# A nanobody against a Mycoplasmatota single-strand DNA-binding protein

The target is a single-strand DNA-binding protein from Mycoplasmatota, or possibly one domain of it.

Target sequence: MLNQTILVGKIIGNPVKEVLDNNKMKTRLTLEIKRGFKNPDTMQYDSDFVTVDLSEGITSTAYDHLKAGVTVGVKARICSVTKETDEGIIYVPEILGEKITFISASKQSETW

The site combines strand and loop residues, and the binder is a nanobody, numbered sequentially along its chain.

Starting sequence: EVQLVESGGGLVQAGGSLRLSCVASGITLKGKALAWYRQPPGNERDWVATIVGVTLMYADSVKGRFTVSRDNAKNTLYLQMNSLEPEDTATYYCWDTASDIWGQGTLVTVSS

Predicted complex (target, then binder):
């Protein structure tokens, strides 16, 4: 079966490394993805802010190049994460990035 | 037209403090991802901090010393800089990531 999403967005902050309870390291990246349509109430474009978990493969090879302001493409998988609640177990989608492509921004400015 | 205007830069001794302001016009800052960047003399722009809603993100080099905040009523972004070091010498810019609009910059010089 197919489980894939493709995201193109701008990094809004350098990646964050976190130590999990089981001594594993998690690296997270947050993308700003501008919507391709105007908000009908404001007539302005809104953005989605999407957090992507990075695989160890991406972290080992690309971490130092993942900087705020850079535009990237992310090939990702939507994972199911379980959470315990007072009403039982729920399944929460999370995004696992498996491949990153560095994408040039438009040529409006080169002073990043 | 969207404009961002930084102010509050100046000369300060190491260990001192400054507060930078970025006043926006033509755009409402509420709900936006807003960032501070800095460009040391002769170097590229480096990410400093980002604010999105209540989420605050900092570069490792400034974490614990700098605080980003926003006043939606004044449409103003702030950067409180404490325990300044000579390495913090740079032109500081505010940036609206969605519109790719930069301010003109404000110079901060930290003397030893």
């Amino acid at each position: 079966m197919l489980n894939q999403t493709i995201l193109v967005g701008k990094i809004i902050g350098n990646p964050v490394k976190e130590v999990l309870d089981n001594n594993k390291m998690k690296t997270r990246l947050t993308l700003e993805i501008k919507r391709g349509f105007k908000n009908p109430d404001t007539m302005q474009y809104d953005s989605d802010f999407v957090t992507v978990d990075l695989s160890e493969g991406i972290t080992s090879t690309a971490y130092d190049h993942l900087k705020a302001g850079v535009t990237v493409g992310v090939k990702a998988r939507i994972c199911s994460v379980t959470k315990e609640t007072d009403e039982g177990i729920i399944y929460v989608p999370e995004i696992l990035g498996e491949k990153i492509t560095f994408i040039s921004a438009s040529k409006q400015s080169e002073t990043w | 037209e969207v404009q961002l205007v930084e102010s509050g830069g100046g000369l300060v001794q190491a260990g001192g403090s400054l507060r930078l302001s970025c006043v926006a016009s033509g755009i409402t800052l509420k709900g936006k991802a807003l960032a501070w960047y800095r460009q040391p003399p002769g170097n590229e722009r480096d990410w400093v901090a980002t604010i999105v809603g209540v989420t605050l993100m900092y570069a490792d080099s400034v974490k614990g010393r700098f605080t980003v905040s926003r006043d939606n009523a004044k449409n103003t972004l702030y950067l409180q800089m404490n325990s300044l070091e000579p390495e913090d010498t740079a032109t500081y810019y505010c940036w609206d990531t969605a519109s790719d609009i930069w301010g003109q910059g404000t110079l901060v010089t930290v003397s030893s």

All structures and binding outcomes here come from computation, and none has been measured.

Initially, the binder's A33, T50, V52 and M57 surround target I12, its framework Y37 and W47 meet target A68, and its CDR3 reaches target K10 and E32. Each candidate carries substitutions in the reference, the best design so far.

## CDR2 and the neighbouring loops

Our model suggests that V52A/M57K greatly hinders recognition of the target. In CDR2, V52 packs against target I12 and F49, and M57 against target I12 and G13. The candidate has no reliable pose, perhaps because it trims one hydrophobic contact and puts a charge beside the other.

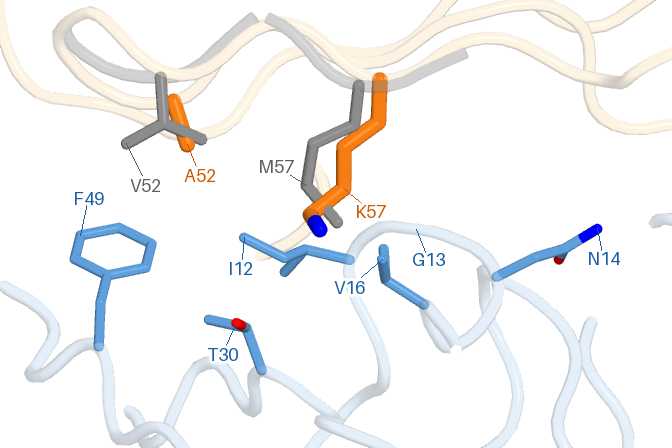
V52A/M57K near target I12, G13 and F49, with old side chains gray, new ones orange and target residues blue. Only one of the repeated predictions is pictured each time, with dashes for its possible hydrogen bonds; the text counts only contacts that most of the models share.

Under V52I/A98G, interaction with the target is predicted to be disfavoured. Isoleucine enlarges the side chain facing target I12 and F49, while glycine removes a CDR3 methyl group that grazes target E32, K34 and S47. With no dependable pose, crowding at position 52 is only a possibility.

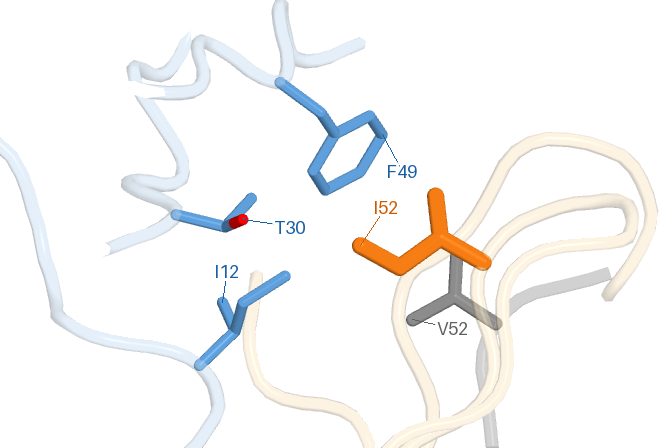
V52I beside target I12, T30 and F49.

It seems that V54T/A98S is inconsequential for predicted binding, so the starting design remains the reference. CDR2 position 54 has no lasting contact either way, and S98 brushes target E32, K34 and S47 just as alanine does.

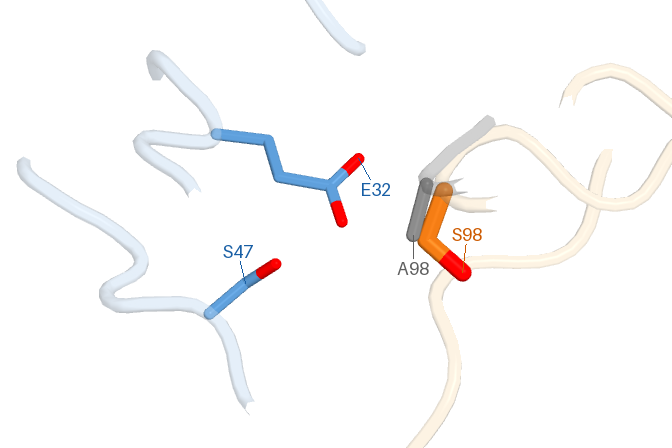
A98S beside target E32 and S47.

Following G31S/V52K, the complex shows severely impaired binding in the model and no trustworthy pose. G31 in CDR1 only skims target F49. The likelier cause is K52, which brings a charge to the nonpolar surface of target I12 and F49.

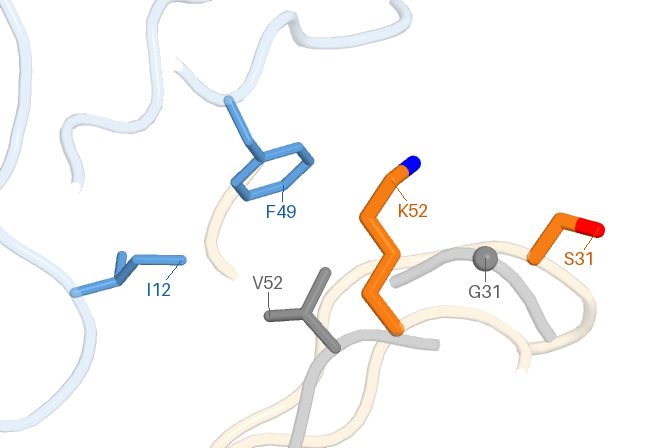
G31S/V52K near target I12 and F49.

If T50F/D100E is tested, it is expected to come out far behind the reference. T50 in CDR2 packs against target I12 and hydrogen-bonds to its backbone, whereas D100 in CDR3 lightly touches target K10 and Q108. No clear pose emerges, plausibly because phenylalanine adds bulk and lacks the hydroxyl.

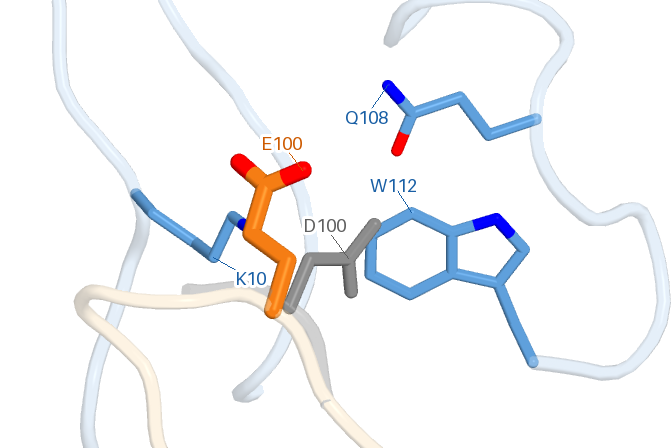
D100E, laid onto the earlier design's pose, near target K10, Q108 and W112.

Our model suggests that A33Q/T50P strongly hinders recognition, leaving the pose uncertain. Glutamine puts a longer, polar group where A33 in CDR1 meets target I12 and F49, and proline cannot supply T50's hydrogen bond. Either could be responsible.

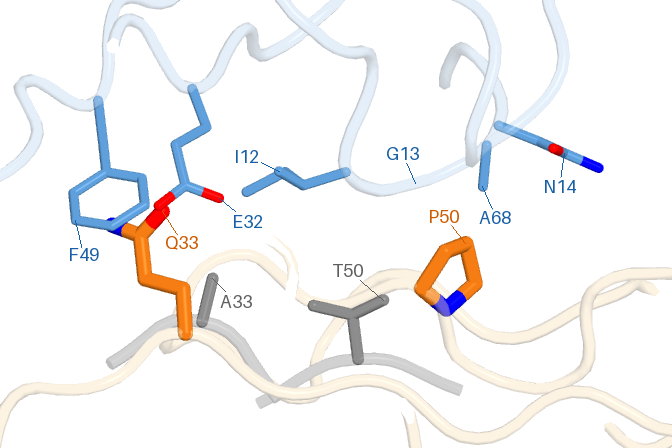
A33Q/T50P, laid onto the earlier design's pose, near target I12 and F49.

## CDR3 and the rim of the site

Under W95G/D100L, interaction is predicted to be heavily disfavoured, with no settled pose. In CDR3, glycine removes the ring lying against target K10 and G69 and may loosen the backbone, while leucine removes an acid near target K10. Their effects cannot be separated.

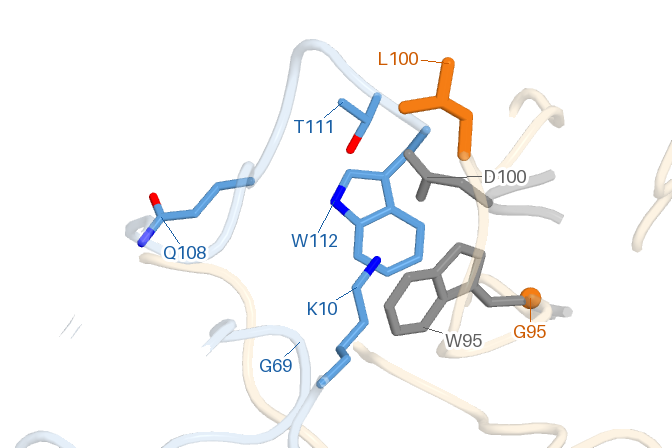
W95G/D100L near target K10, G69 and Q108.

It seems that K32I/A98M is unfavourable to predicted binding. The binder's K32, in CDR1, grazes target Q44, and A98 lies near target E32, K34 and S47. Hydrophobic side chains may suit these polar surroundings poorly, though no reliable pose confirms this.

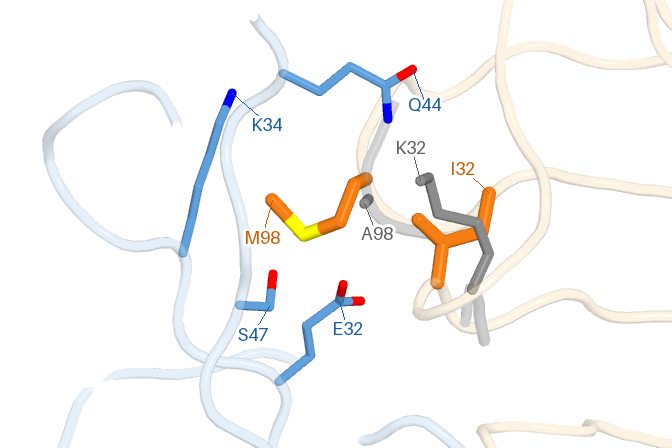
K32I/A98M near target E32, K34, Q44 and S47.

Following V52P/M57Y, modelled binding is greatly impaired and the pose is unresolved. Both original side chains rest on target I12. Proline may distort CDR2, and a rigid tyrosine may fit less readily than flexible methionine.

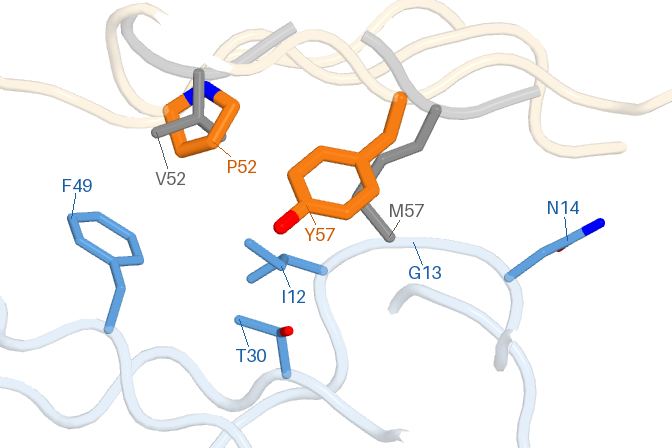
V52P/M57Y near target I12, G13 and F49.

If A98G/S99D is tested, it is expected to come out far ahead, and it becomes the reference. Where A98 made glancing contact, the G98 backbone hydrogen-bonds to target E32 and K34. S99 had no steady partner, but D99 forms a salt bridge with target K34. Elsewhere, M57 loses contact with target G13. Glycine may let CDR3 approach more closely, but it also appeared in the weaker V52I/A98G, so it cannot take the credit alone.

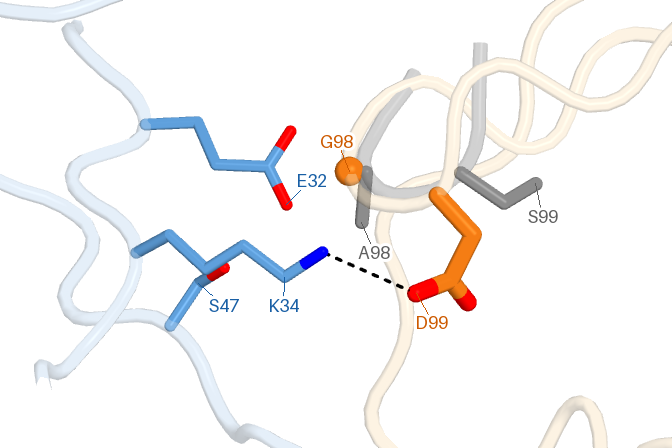
A98G/S99D beside target E32, K34 and S47.

Our model suggests that K32L/G98Q greatly hinders recognition relative to this new reference. L32 loses lysine's light touch on target Q44. Q98 keeps the backbone bond to target E32, trades the one to target K34 for packing, and adds hydrogen bonds to target S47 and the Y45 backbone. These richer contacts do not explain the decline.

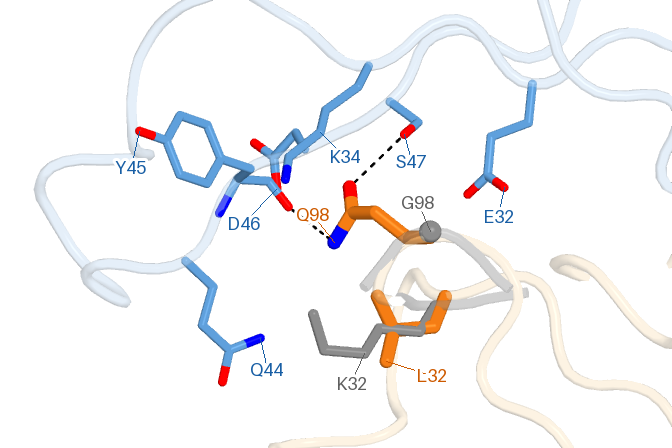
K32L/G98Q near target E32, K34, Q44, Y45 and S47.

Under K32T/T50M, interaction is predicted to be strongly disfavoured, and no convincing pose remains. Threonine shortens the side chain near target Q44, while methionine at 50 gives up the hydrogen bond to target I12. Every replacement of T50 tried removes its hydroxyl, a plausible common cause.

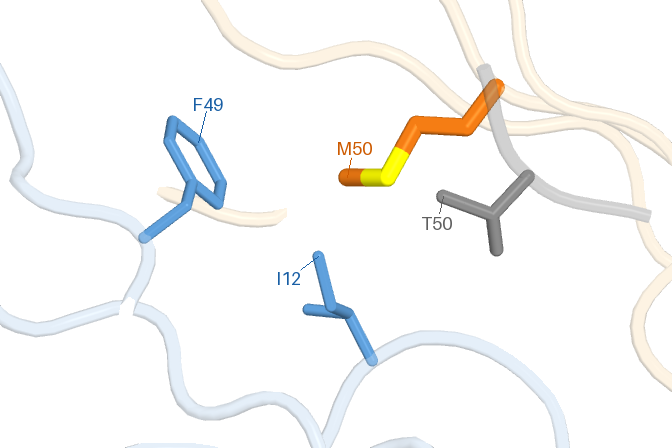
T50M beside target I12 and F49.

It seems that D99M/D100E is highly unfavourable to predicted binding. M99 loses the salt bridge to target K34, while E100 forms one with target K10, where D100 had no steady contact. The binder's K32 gains a hydrogen bond to target Q44 and M57 regains target G13, but W95 leaves target G69. The new charge pair apparently cannot make up for the losses.

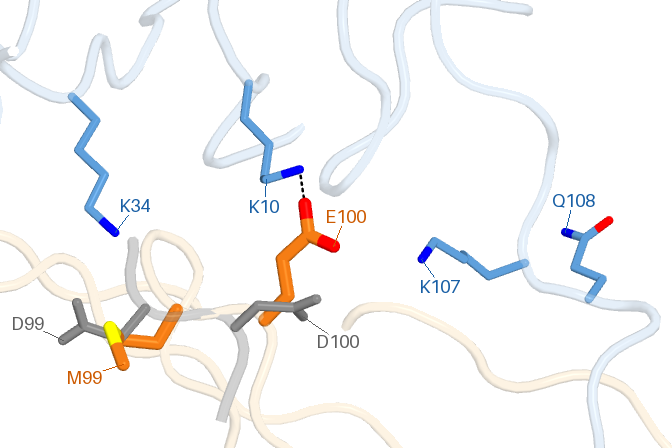
D99M/D100E near target K10 and K34.

## CDR1 together with CDR3

Following I27F/G98D, computed binding is severely impaired, without a credible pose. I27 in CDR1 only brushes target Q44, whereas the G98 backbone bonds to target E32 and K34. Aspartate could restrict that backbone or repel target E32.

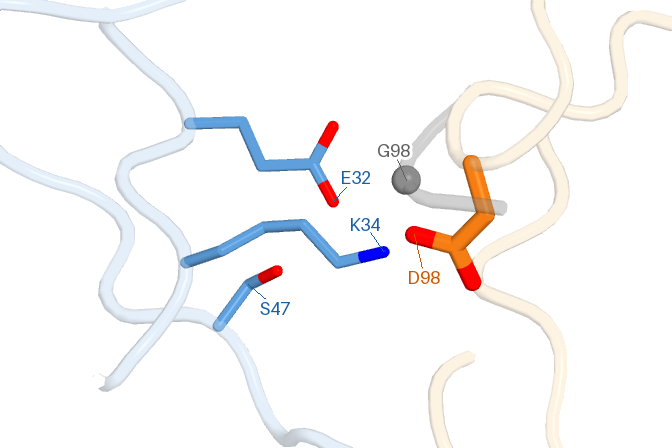
G98D beside target E32, K34 and S47.

If K30A/D99T is tested, it is expected to fall far behind the reference. CDR1 position 30 has no steady contact before or after, while neutral T99 loses the salt bridge to target K34. This points to the acid at 99, although K30A is never tested alone.

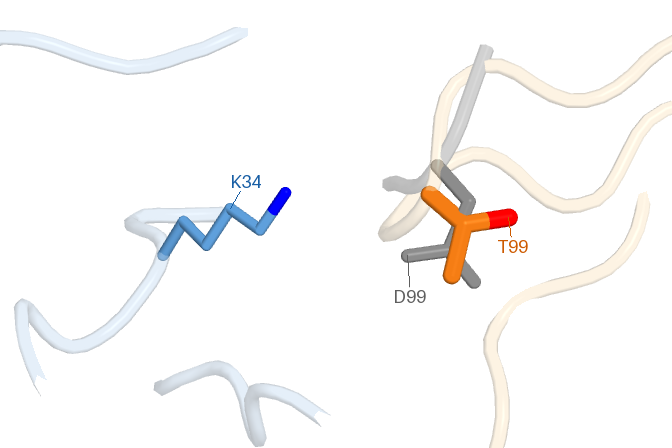
D99T beside target K34.

Our model suggests that T97W/D99P greatly hinders recognition, leaving no dependable pose. T97 hydrogen-bonds to target E32 and, through its own backbone, to target K10. Tryptophan may crowd this spot, while proline removes the charge paired with target K34 and constrains CDR3.

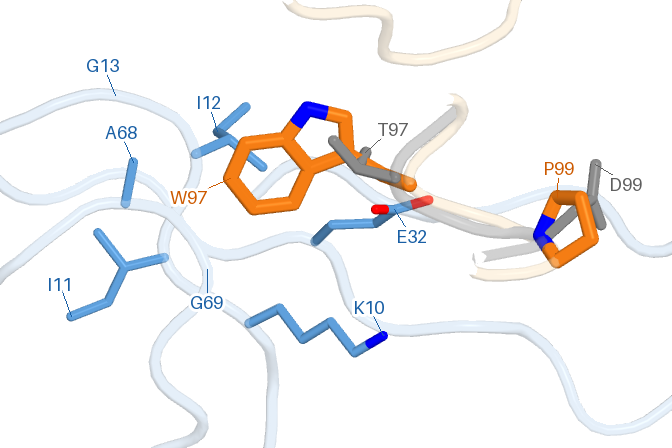
T97W/D99P near target K10, I12 and E32.

Under T28R/W95T, interaction is predicted to be favoured, and this candidate becomes the reference. In CDR1, T28's glancing contact with target Q44 becomes a hydrogen bond from the R28 backbone. T95 gives up tryptophan's packing on target K10 and G69, so that ring is evidently dispensable here. The binder's K32 now bonds to the target Y45 backbone and D100 pairs with target K10, although G98 loses its bond to target K34. These gains may outweigh the losses, but neither substitution is isolated.

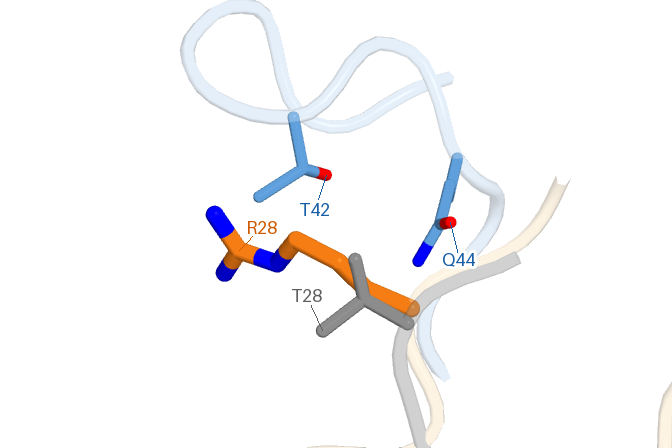
T28R near target T42 and Q44.

## The interface as a whole

The best design carries T28R/W95T/A98G/S99D. It is predicted to bind far better than the starting design, with moderate confidence in the modelled interface.

Final sequence: EVQLVESGGGLVQAGGSLRLSCVASGIRLKGKALAWYRQPPGNERDWVATIVGVTLMYADSVKGRFTVSRDNAKNTLYLQMNSLEPEDTATYYCTDTGDDIWGQGTLVTVSS

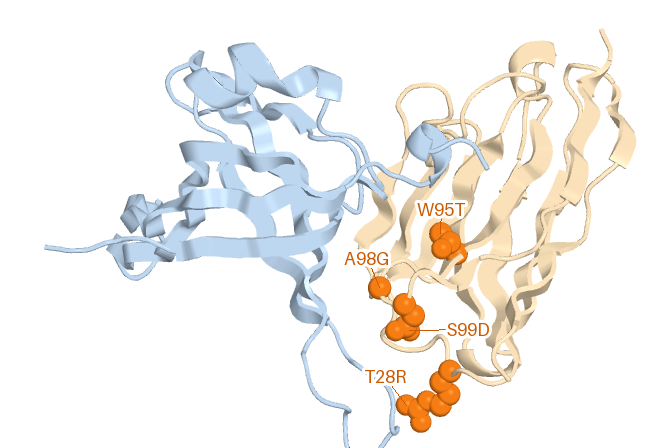
The final complex, with the target pale blue, the binder pale orange and side chains that differ from the start as orange spheres.

Because substitutions come in pairs, preferences at single positions are inferences. Over target I12 and F49, the predictions favour keeping the binder's compact A33 and V52, flexible M57, and T50 with its bond to the target backbone. Framework Y37 and W47, never varied, cover target A68 and its surroundings.

At the charged part of the site, the predictions favour small polar T97 and side-chain-free G98 against target E32, an acid at 99 for target K34, and D100 within reach of target K10. In CDR1, R28 and K32 add hydrogen bonds to the target's Q44–Y45 loop, and threonine can serve at CDR3 position 95.

They weigh against charge, proline or extra bulk around target I12, large or acidic side chains at binder position 98, and any exchange that gives up the salt bridge to target K34, even one that adds contacts elsewhere.